# Minibinder design against ThiS

The starting design is a 93-residue helical minibinder that lays its third and fourth helices against the sulfur carrier protein ThiS from Actinomycetes.

Target: MSVTVTANGRSVTLADGAAVTDLLDQLGWSNRTVAVEHNGEALIRSEHPTTSLRDGDTLEIVKAVAGG

Starting design: SHRIPPDEFFEFLKKELEEKGDPKAVAEYVAKLMVSEGWTSKEVKEWYFDMADYFDTIEDEEDRKIAKRLTIVTTKAFGKFEELIEELRKANQ

A model of the two together, with the target as the first chain:
């Protein structure tokens, strides 16, 4: 089975049991240089691997890039 | 080099976020300050990771909630700093 989330307004489909780190890996984004809000709640970096995703979750991801 | 203890910088950022209320505004202020004080991209990147490592050590529940908000600030500050440095590079061509 799979879960579908919205990350920065884009639909992303992941395996059941996926965590925030799995989402970032699938998007090709570094876990070390992003900030993540999961359903409106900001996470610290160490919470990425333990924050499980559920169908319909909304994530806002801030990358450390020029223009950020 | 601009080595500032992460716990000292944490208290500075906490105060700025309380005063400004907007993570983006704090991030822009910090990035501009770092440019004006002559920080290099290497120093800002090291600061970013030092702060992230520090946030992970926080056990106090209230400070941990603040650290979560400050993760947005430090990430935006790193990005804004890189933007400002690129602008300076273009202006000097």
């Amino acid at each position: 089975m799979s879960v579908t989330v919205t990350a920065n307004g884009r639909s992303v489909t992941l395996a059941d049991g996926a965590a925030v780190t799995d989402l970032l890996d699938q998007l090709g984004w570094s876990n070390r240089t992003v900030a993540v809000e999961h359903n409106g709640e900001a996470l610290i970096r160490s919470e990425h691997p333990t924050t499980s995703l559920r169908d319909g979750d909304t994530l806002e991801i801030v990358k450390a890039v020029a223009g950020g | 080099s601009h080595r500032i203890p992460p716990d000292e910088f944490f208290e500075f950022l906490k105060k700025e976020l309380e005063e400004k209320g907007d993570p983006k505004a704090v991030a822009e202020y910090v990035a501009k300050l770092m440019v004006s004080e002559g920080w290099t991209s290497k120093e800002v990147k090291e600061w970013y990771f030092d702060m992230a490592d520090y946030f992970d050590t926080i056990e106090d529940e209230e400070d941990r909630k603040i650290a979560k908000r400050l993760t947005i600030v430090t990430t935006k500050a790193f990005g804004k700093f890189e933007e400002l440095i690129e602008e300076l590079r273009k202006a000097n061509q």

On binder helix 3, Y48 and F49 rest on the target's T33, F49 also touches R32, D53 forms a salt bridge with R45, and D56 hydrogen-bonds to S46. On helix 4, K68 pairs with the target's E47, while T71, I72, T75 and F78 cover a mostly nonpolar patch that includes the target's A35, A42, V62 and A64.

All structures and effects on binding here are computed, not measured. Each trial modifies the parent, meaning the best design so far.

## Helix 4 along the target's E47 and A64

Trial 1, K68R, is predicted to enhance affinity. Like the lysine, the arginine lies against the target's A42 and I44 and forms a salt bridge with E47. The contacts alone do not explain the gain, though the broader guanidinium group may pair with the carboxylate more readily. R68 carries forward.

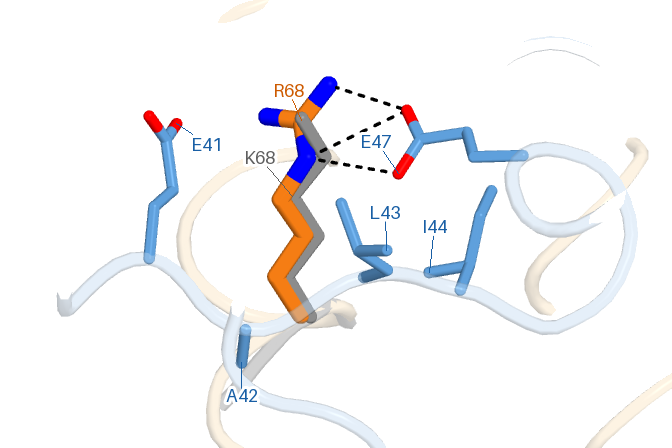
K68R near the target's A42, I44 and E47, with the old side chain gray, the new one orange and target residues blue. Only one of the repeated predictions is pictured each time, with dashes for its possible hydrogen bonds; the text goes by what most predictions agree on, which may be fewer bonds.

Trial 2 combines R64L and G79A, and predicted binding improves. Binder position 64 trades a salt bridge with the target's E47 for nonpolar contact with I44. Where G79 only grazed the target's A64, A79 sits against it and makes a backbone-to-backbone hydrogen bond, although the binder's T71 loses its packing on A35. Either change could supply the gain, and both are kept.

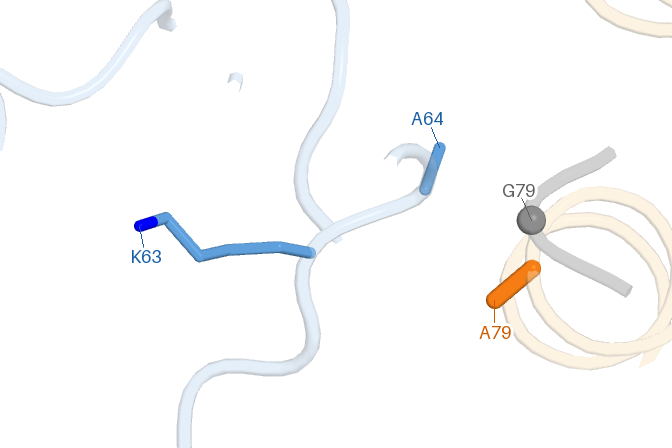
G79A beside the target's K63 and A64.

## Around the target's R32, S46 and A64

Trial 3, with A52L, F55Y and D56L, seems in the prediction to hurt binding badly. L56 touches the target's I44 and S46 but cannot reproduce the aspartate's hydrogen bonds to S46 or its salt bridge with R45 in this parent. Y55 draws away from I44, and L52, like the alanine, hardly reaches the target. The lost polar contacts are a plausible cause, and the parent stays.

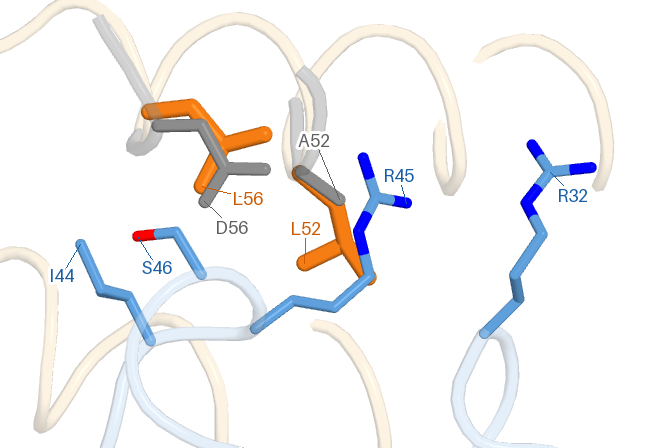
D56L and A52L with the target's R32, I44, R45 and S46.

In trial 4, the variant carrying R68K, K76L and F78R is predicted to bind less tightly than the parent. K68 retains the salt bridge to the target's E47, L76 gains contact with V62, and R78 touches V65 as well as A64. These contacts suggest no loss, but undoing trial 1 may account for it. None of the three is kept.

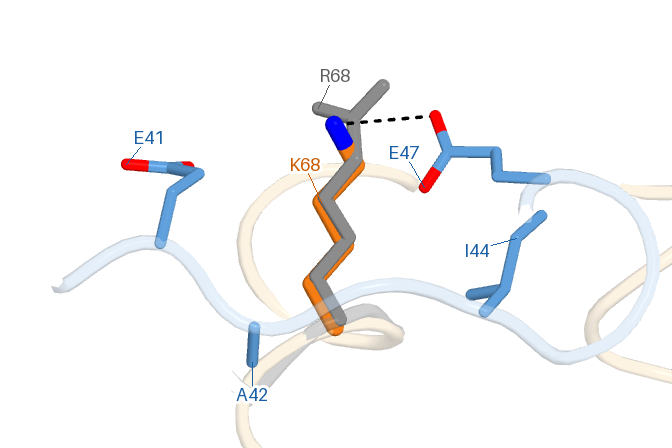
R68K near the target's A42, I44 and E47.

Making D56L alone, in trial 5, is expected to weaken binding greatly. Leucine still touches the target's S46, but both hydrogen bonds and the R45 salt bridge disappear, and the binder's L64 slips off I44. This change is enough for a large drop without its companions from trial 3, probably because it sets a hydrocarbon against polar groups that need partners. D56 stays.

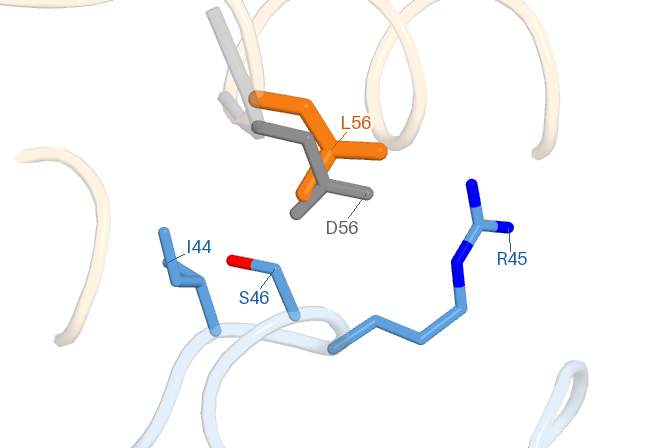
D56L beside the target's I44, R45 and S46.

Trial 6, F49Y with F78P, is predicted to lower affinity sharply. Y49 keeps the target's R32 but leaves T33, P78 scarcely reaches A64, and the binder's L64 and A79 also lose their packing. Proline lacks the backbone NH that a helix needs, so it may distort helix 4, though the tyrosine could contribute too. Both are dropped.

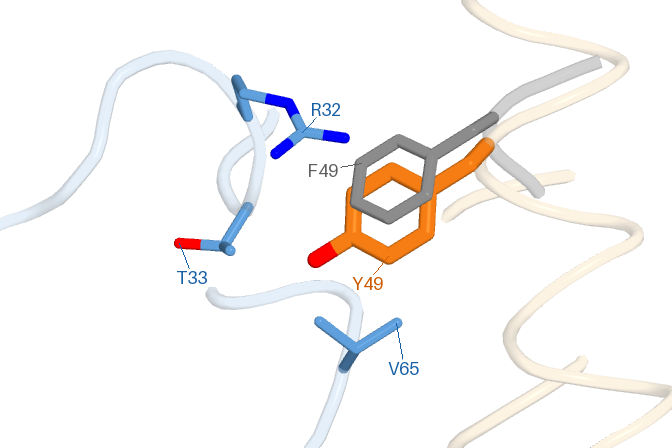
F49Y with the target's R32, T33 and V65.

For A67F and A79I in trial 7, predicted binding deteriorates severely. In the parent, A67 sits at the edge of the target's I44 and A79 lies directly against A64. The variant cannot be placed reliably on the target, so its contacts are unknown. One or both larger side chains may crowd the interface, and the alanines remain.

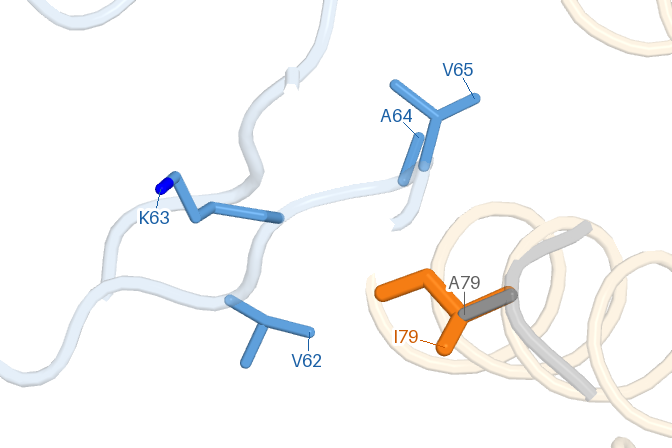
A79I, with the variant overlaid on the parent's pose, near the target's V62, K63, A64 and V65.

Trial 8, K24N with F49L, seems not to matter for predicted binding. Position 24, on helix 2, has no lasting target contact in either form. L49 keeps the target's R32 and gives up T33, suggesting that the aromatic ring and its T33 contact are dispensable. The parent is unchanged.

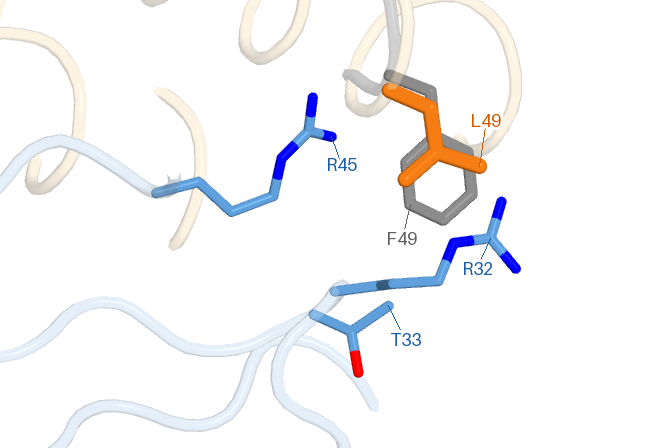
F49L near the target's R32, T33 and R45.

The F78R variant of trial 9 is modelled to bind about as tightly as the parent. Arginine leans on the target's A64 as phenylalanine does, presumably through the nonpolar part of its side chain. It is not adopted here, but its neutrality points to the other two changes as the source of the loss in trial 4.

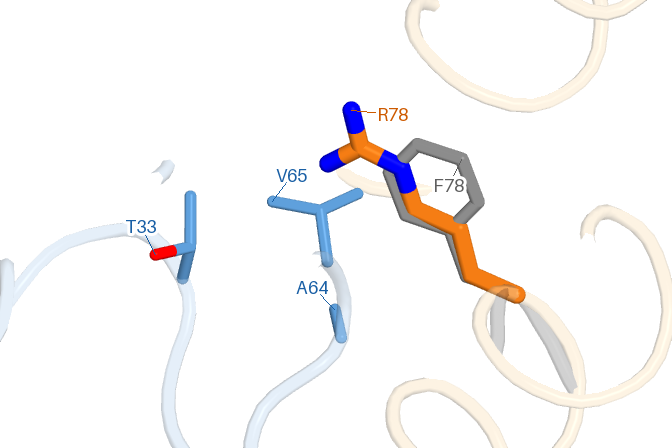
F78R with the target's T33, A64 and V65.

Adding F49E, T71S and F78R together in trial 10 should, by prediction, make binding tighter. E49 replaces packing on the target's R32 and T33 with salt bridges to R32 and R45. S71 hydrogen-bonds to the backbone of L43, which the threonine only brushed. R78 stays on A64, and the binder's Y48 leaves T33. A carboxylate suits two neighboring arginines, but its contribution is not isolated. All three changes enter the parent.

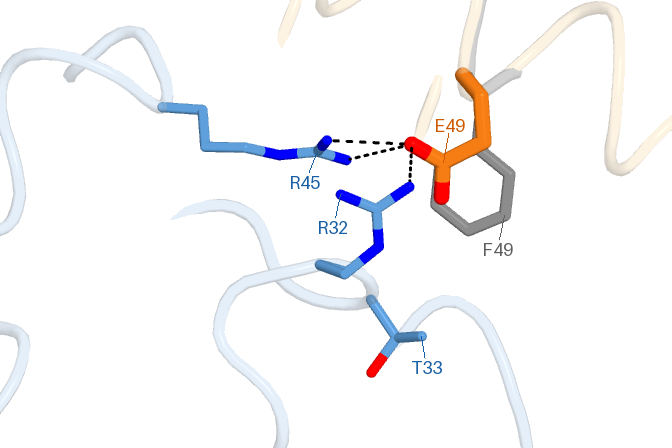
F49E beside the target's R32, T33 and R45.

## The middle of helix 4 and its flanks

Trial 11, combining I72L, T75S and R78K, is predicted to reduce affinity greatly. In the parent, T75 touches the target's V34, A35, V62, K63 and A64, whereas S75 reaches only A64. L72 preserves the contacts with E37 and A42, and K78 hydrogen-bonds to the A64 backbone. That bond and new contacts elsewhere do not compensate, possibly because removing the threonine's methyl group loosens the center of the interface. The set is discarded.

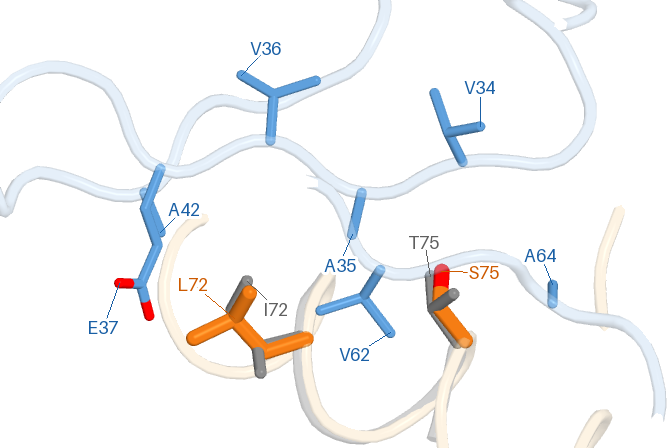
T75S and I72L over the target's V34, A35, E37, A42, V62 and A64.

With R68N in trial 12, computed binding falls steeply. The arginine spans the target's A42 and L43 and pairs with E47, while the variant has no dependable bound arrangement. Asparagine is short and neutral, so it probably supplies neither the reach nor the charge. R68 stays.

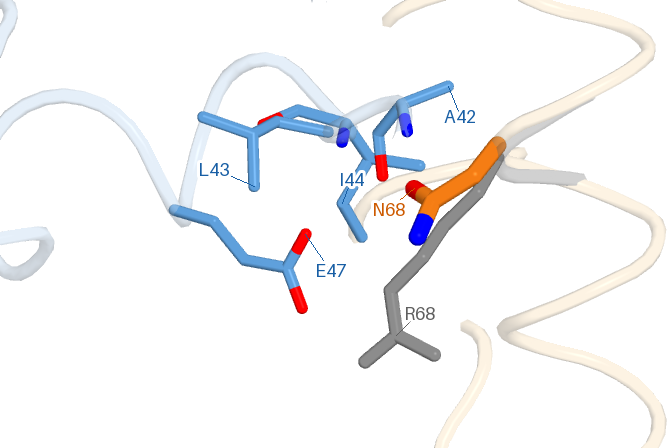
R68N, with the variant overlaid on the parent's pose, near the target's A42, L43, I44 and E47.

Trial 13, E18K with R78F, appears to hurt predicted binding. Position 18, on helix 1, makes no consistent target contact before or after. F78 still rests on the target's A64, although the binder's T75 loses K63. Since phenylalanine and arginine were interchangeable in trial 9, the cause could be the distant charge reversal or the different parent, and the contacts do not settle it. Neither change is kept.

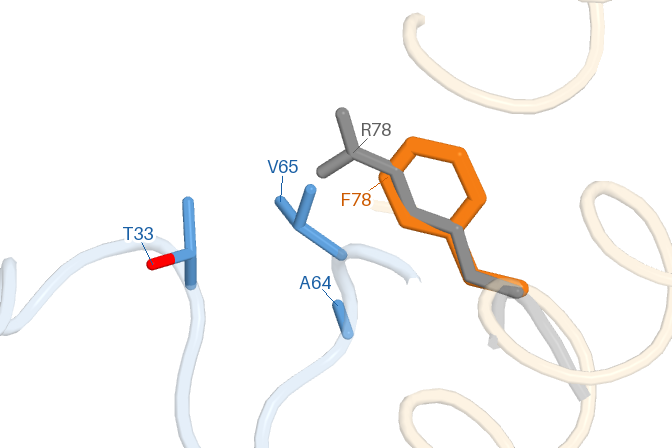
R78F near the target's T33, A64 and V65.

In trial 14, the S71A variant is expected to bind about as well as the parent. Alanine loses the hydrogen bond to the target's L43 backbone and only skims A35 and L43. That bond therefore seems to add little, which makes E49 a likelier source of the gain in trial 10. S71 remains.

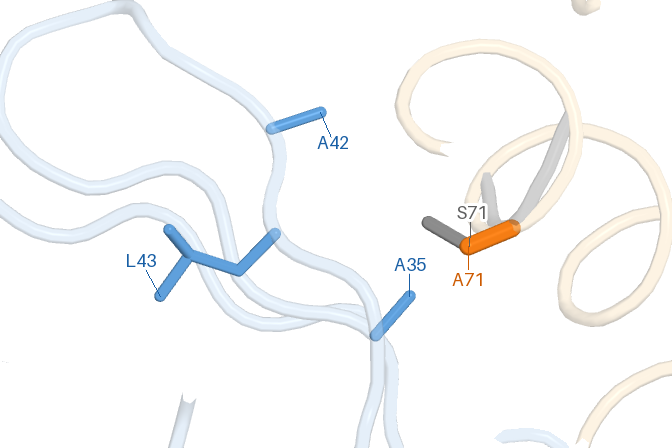
S71A beside the target's A35, A42 and L43.

Introducing D56G and I72F in trial 15 is expected to make binding weaker. Glycine gives up the hydrogen bonds to the target's S46. F72 extends the isoleucine's contacts with E37 and A42 to A35, V36 and V62, while the binder's K76 loses V62. The wider coverage may fail to repay the loss at position 56, but the two effects are not separated. The parent stands.

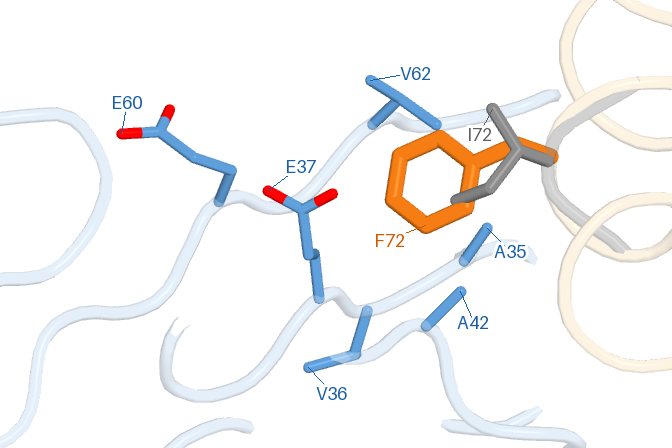
I72F among the target's A35, V36, E37, A42 and V62.

## Contacts with the target's I44 to E47 and A64

Trial 16, D56E with R68Y, is predicted to lower affinity heavily. The model finds no reliable placement for this variant. Glutamate keeps the charge at position 56 but may be too long for the hydrogen bonds to the target's S46, and tyrosine cannot replace the salt bridge to E47. Either could be responsible, and both are dropped.

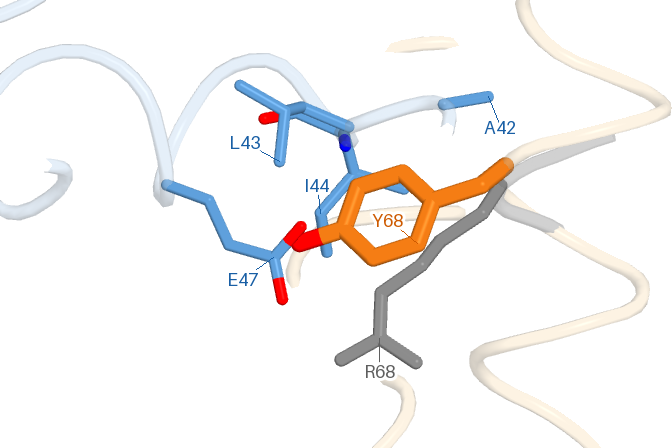
R68Y, with the variant overlaid on the parent's pose, near the target's A42, L43, I44 and E47.

For Y48I and F55L in trial 17, predicted binding worsens by a wide margin. In the parent, Y48 rests on the target's A64 and F55 on I44. Both smaller side chains fall nearly out of contact, and the binder's T75 loses K63. The rings may be needed to bridge the distance from helix 3, though their separate roles are unresolved. Both aromatics stay.

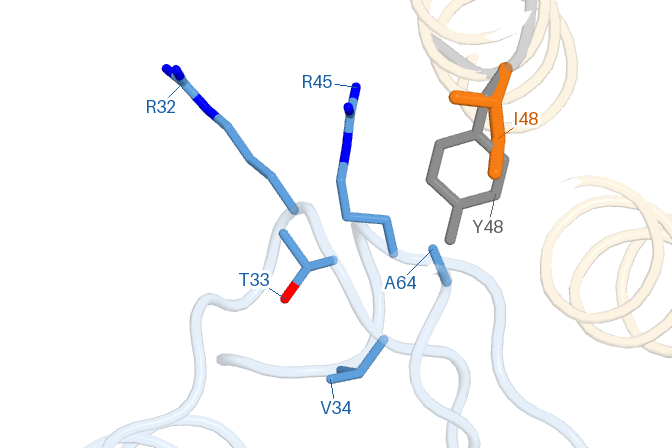
Y48I with the target's R32, T33, V34, R45 and A64.

## The resulting interface

The best design is that of trial 10, carrying F49E, R64L, K68R, T71S, F78R and G79A. It is predicted to bind far better than the start, with a confidently modelled interface.

Final design: SHRIPPDEFFEFLKKELEEKGDPKAVAEYVAKLMVSEGWTSKEVKEWYEDMADYFDTIEDEEDLKIARRLSIVTTKARAKFEELIEELRKANQ

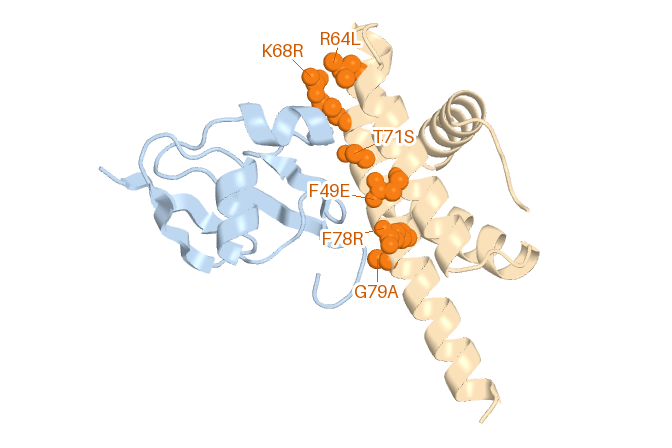
The final complex, with the target pale blue, the binder pale orange and side chains that differ from the start as orange spheres.

The predictions favor two polar anchors on the binder: aspartate at 56, hydrogen-bonded to the target's S46, and arginine at 68, paired with E47. Glutamate at 49, facing the target's R32 and R45, also belongs to the favored design, though it is never tested alone.

Changes made in groups suggest close nonpolar packing around these anchors: F55 and L64 on the target's I44, I72 on A42, T75 across the patch from V34 to A64, and Y48 and A79 on A64. Binder position 71 accepts serine or alanine, and 78 has tolerated both arginine and phenylalanine.

The predictions most clearly disfavor leucine at binder position 56 and asparagine at 68. With less certainty about the individual culprit, they also argue against proline at 78, added bulk at 67 and 79, and smaller side chains at 48, 55 and 75.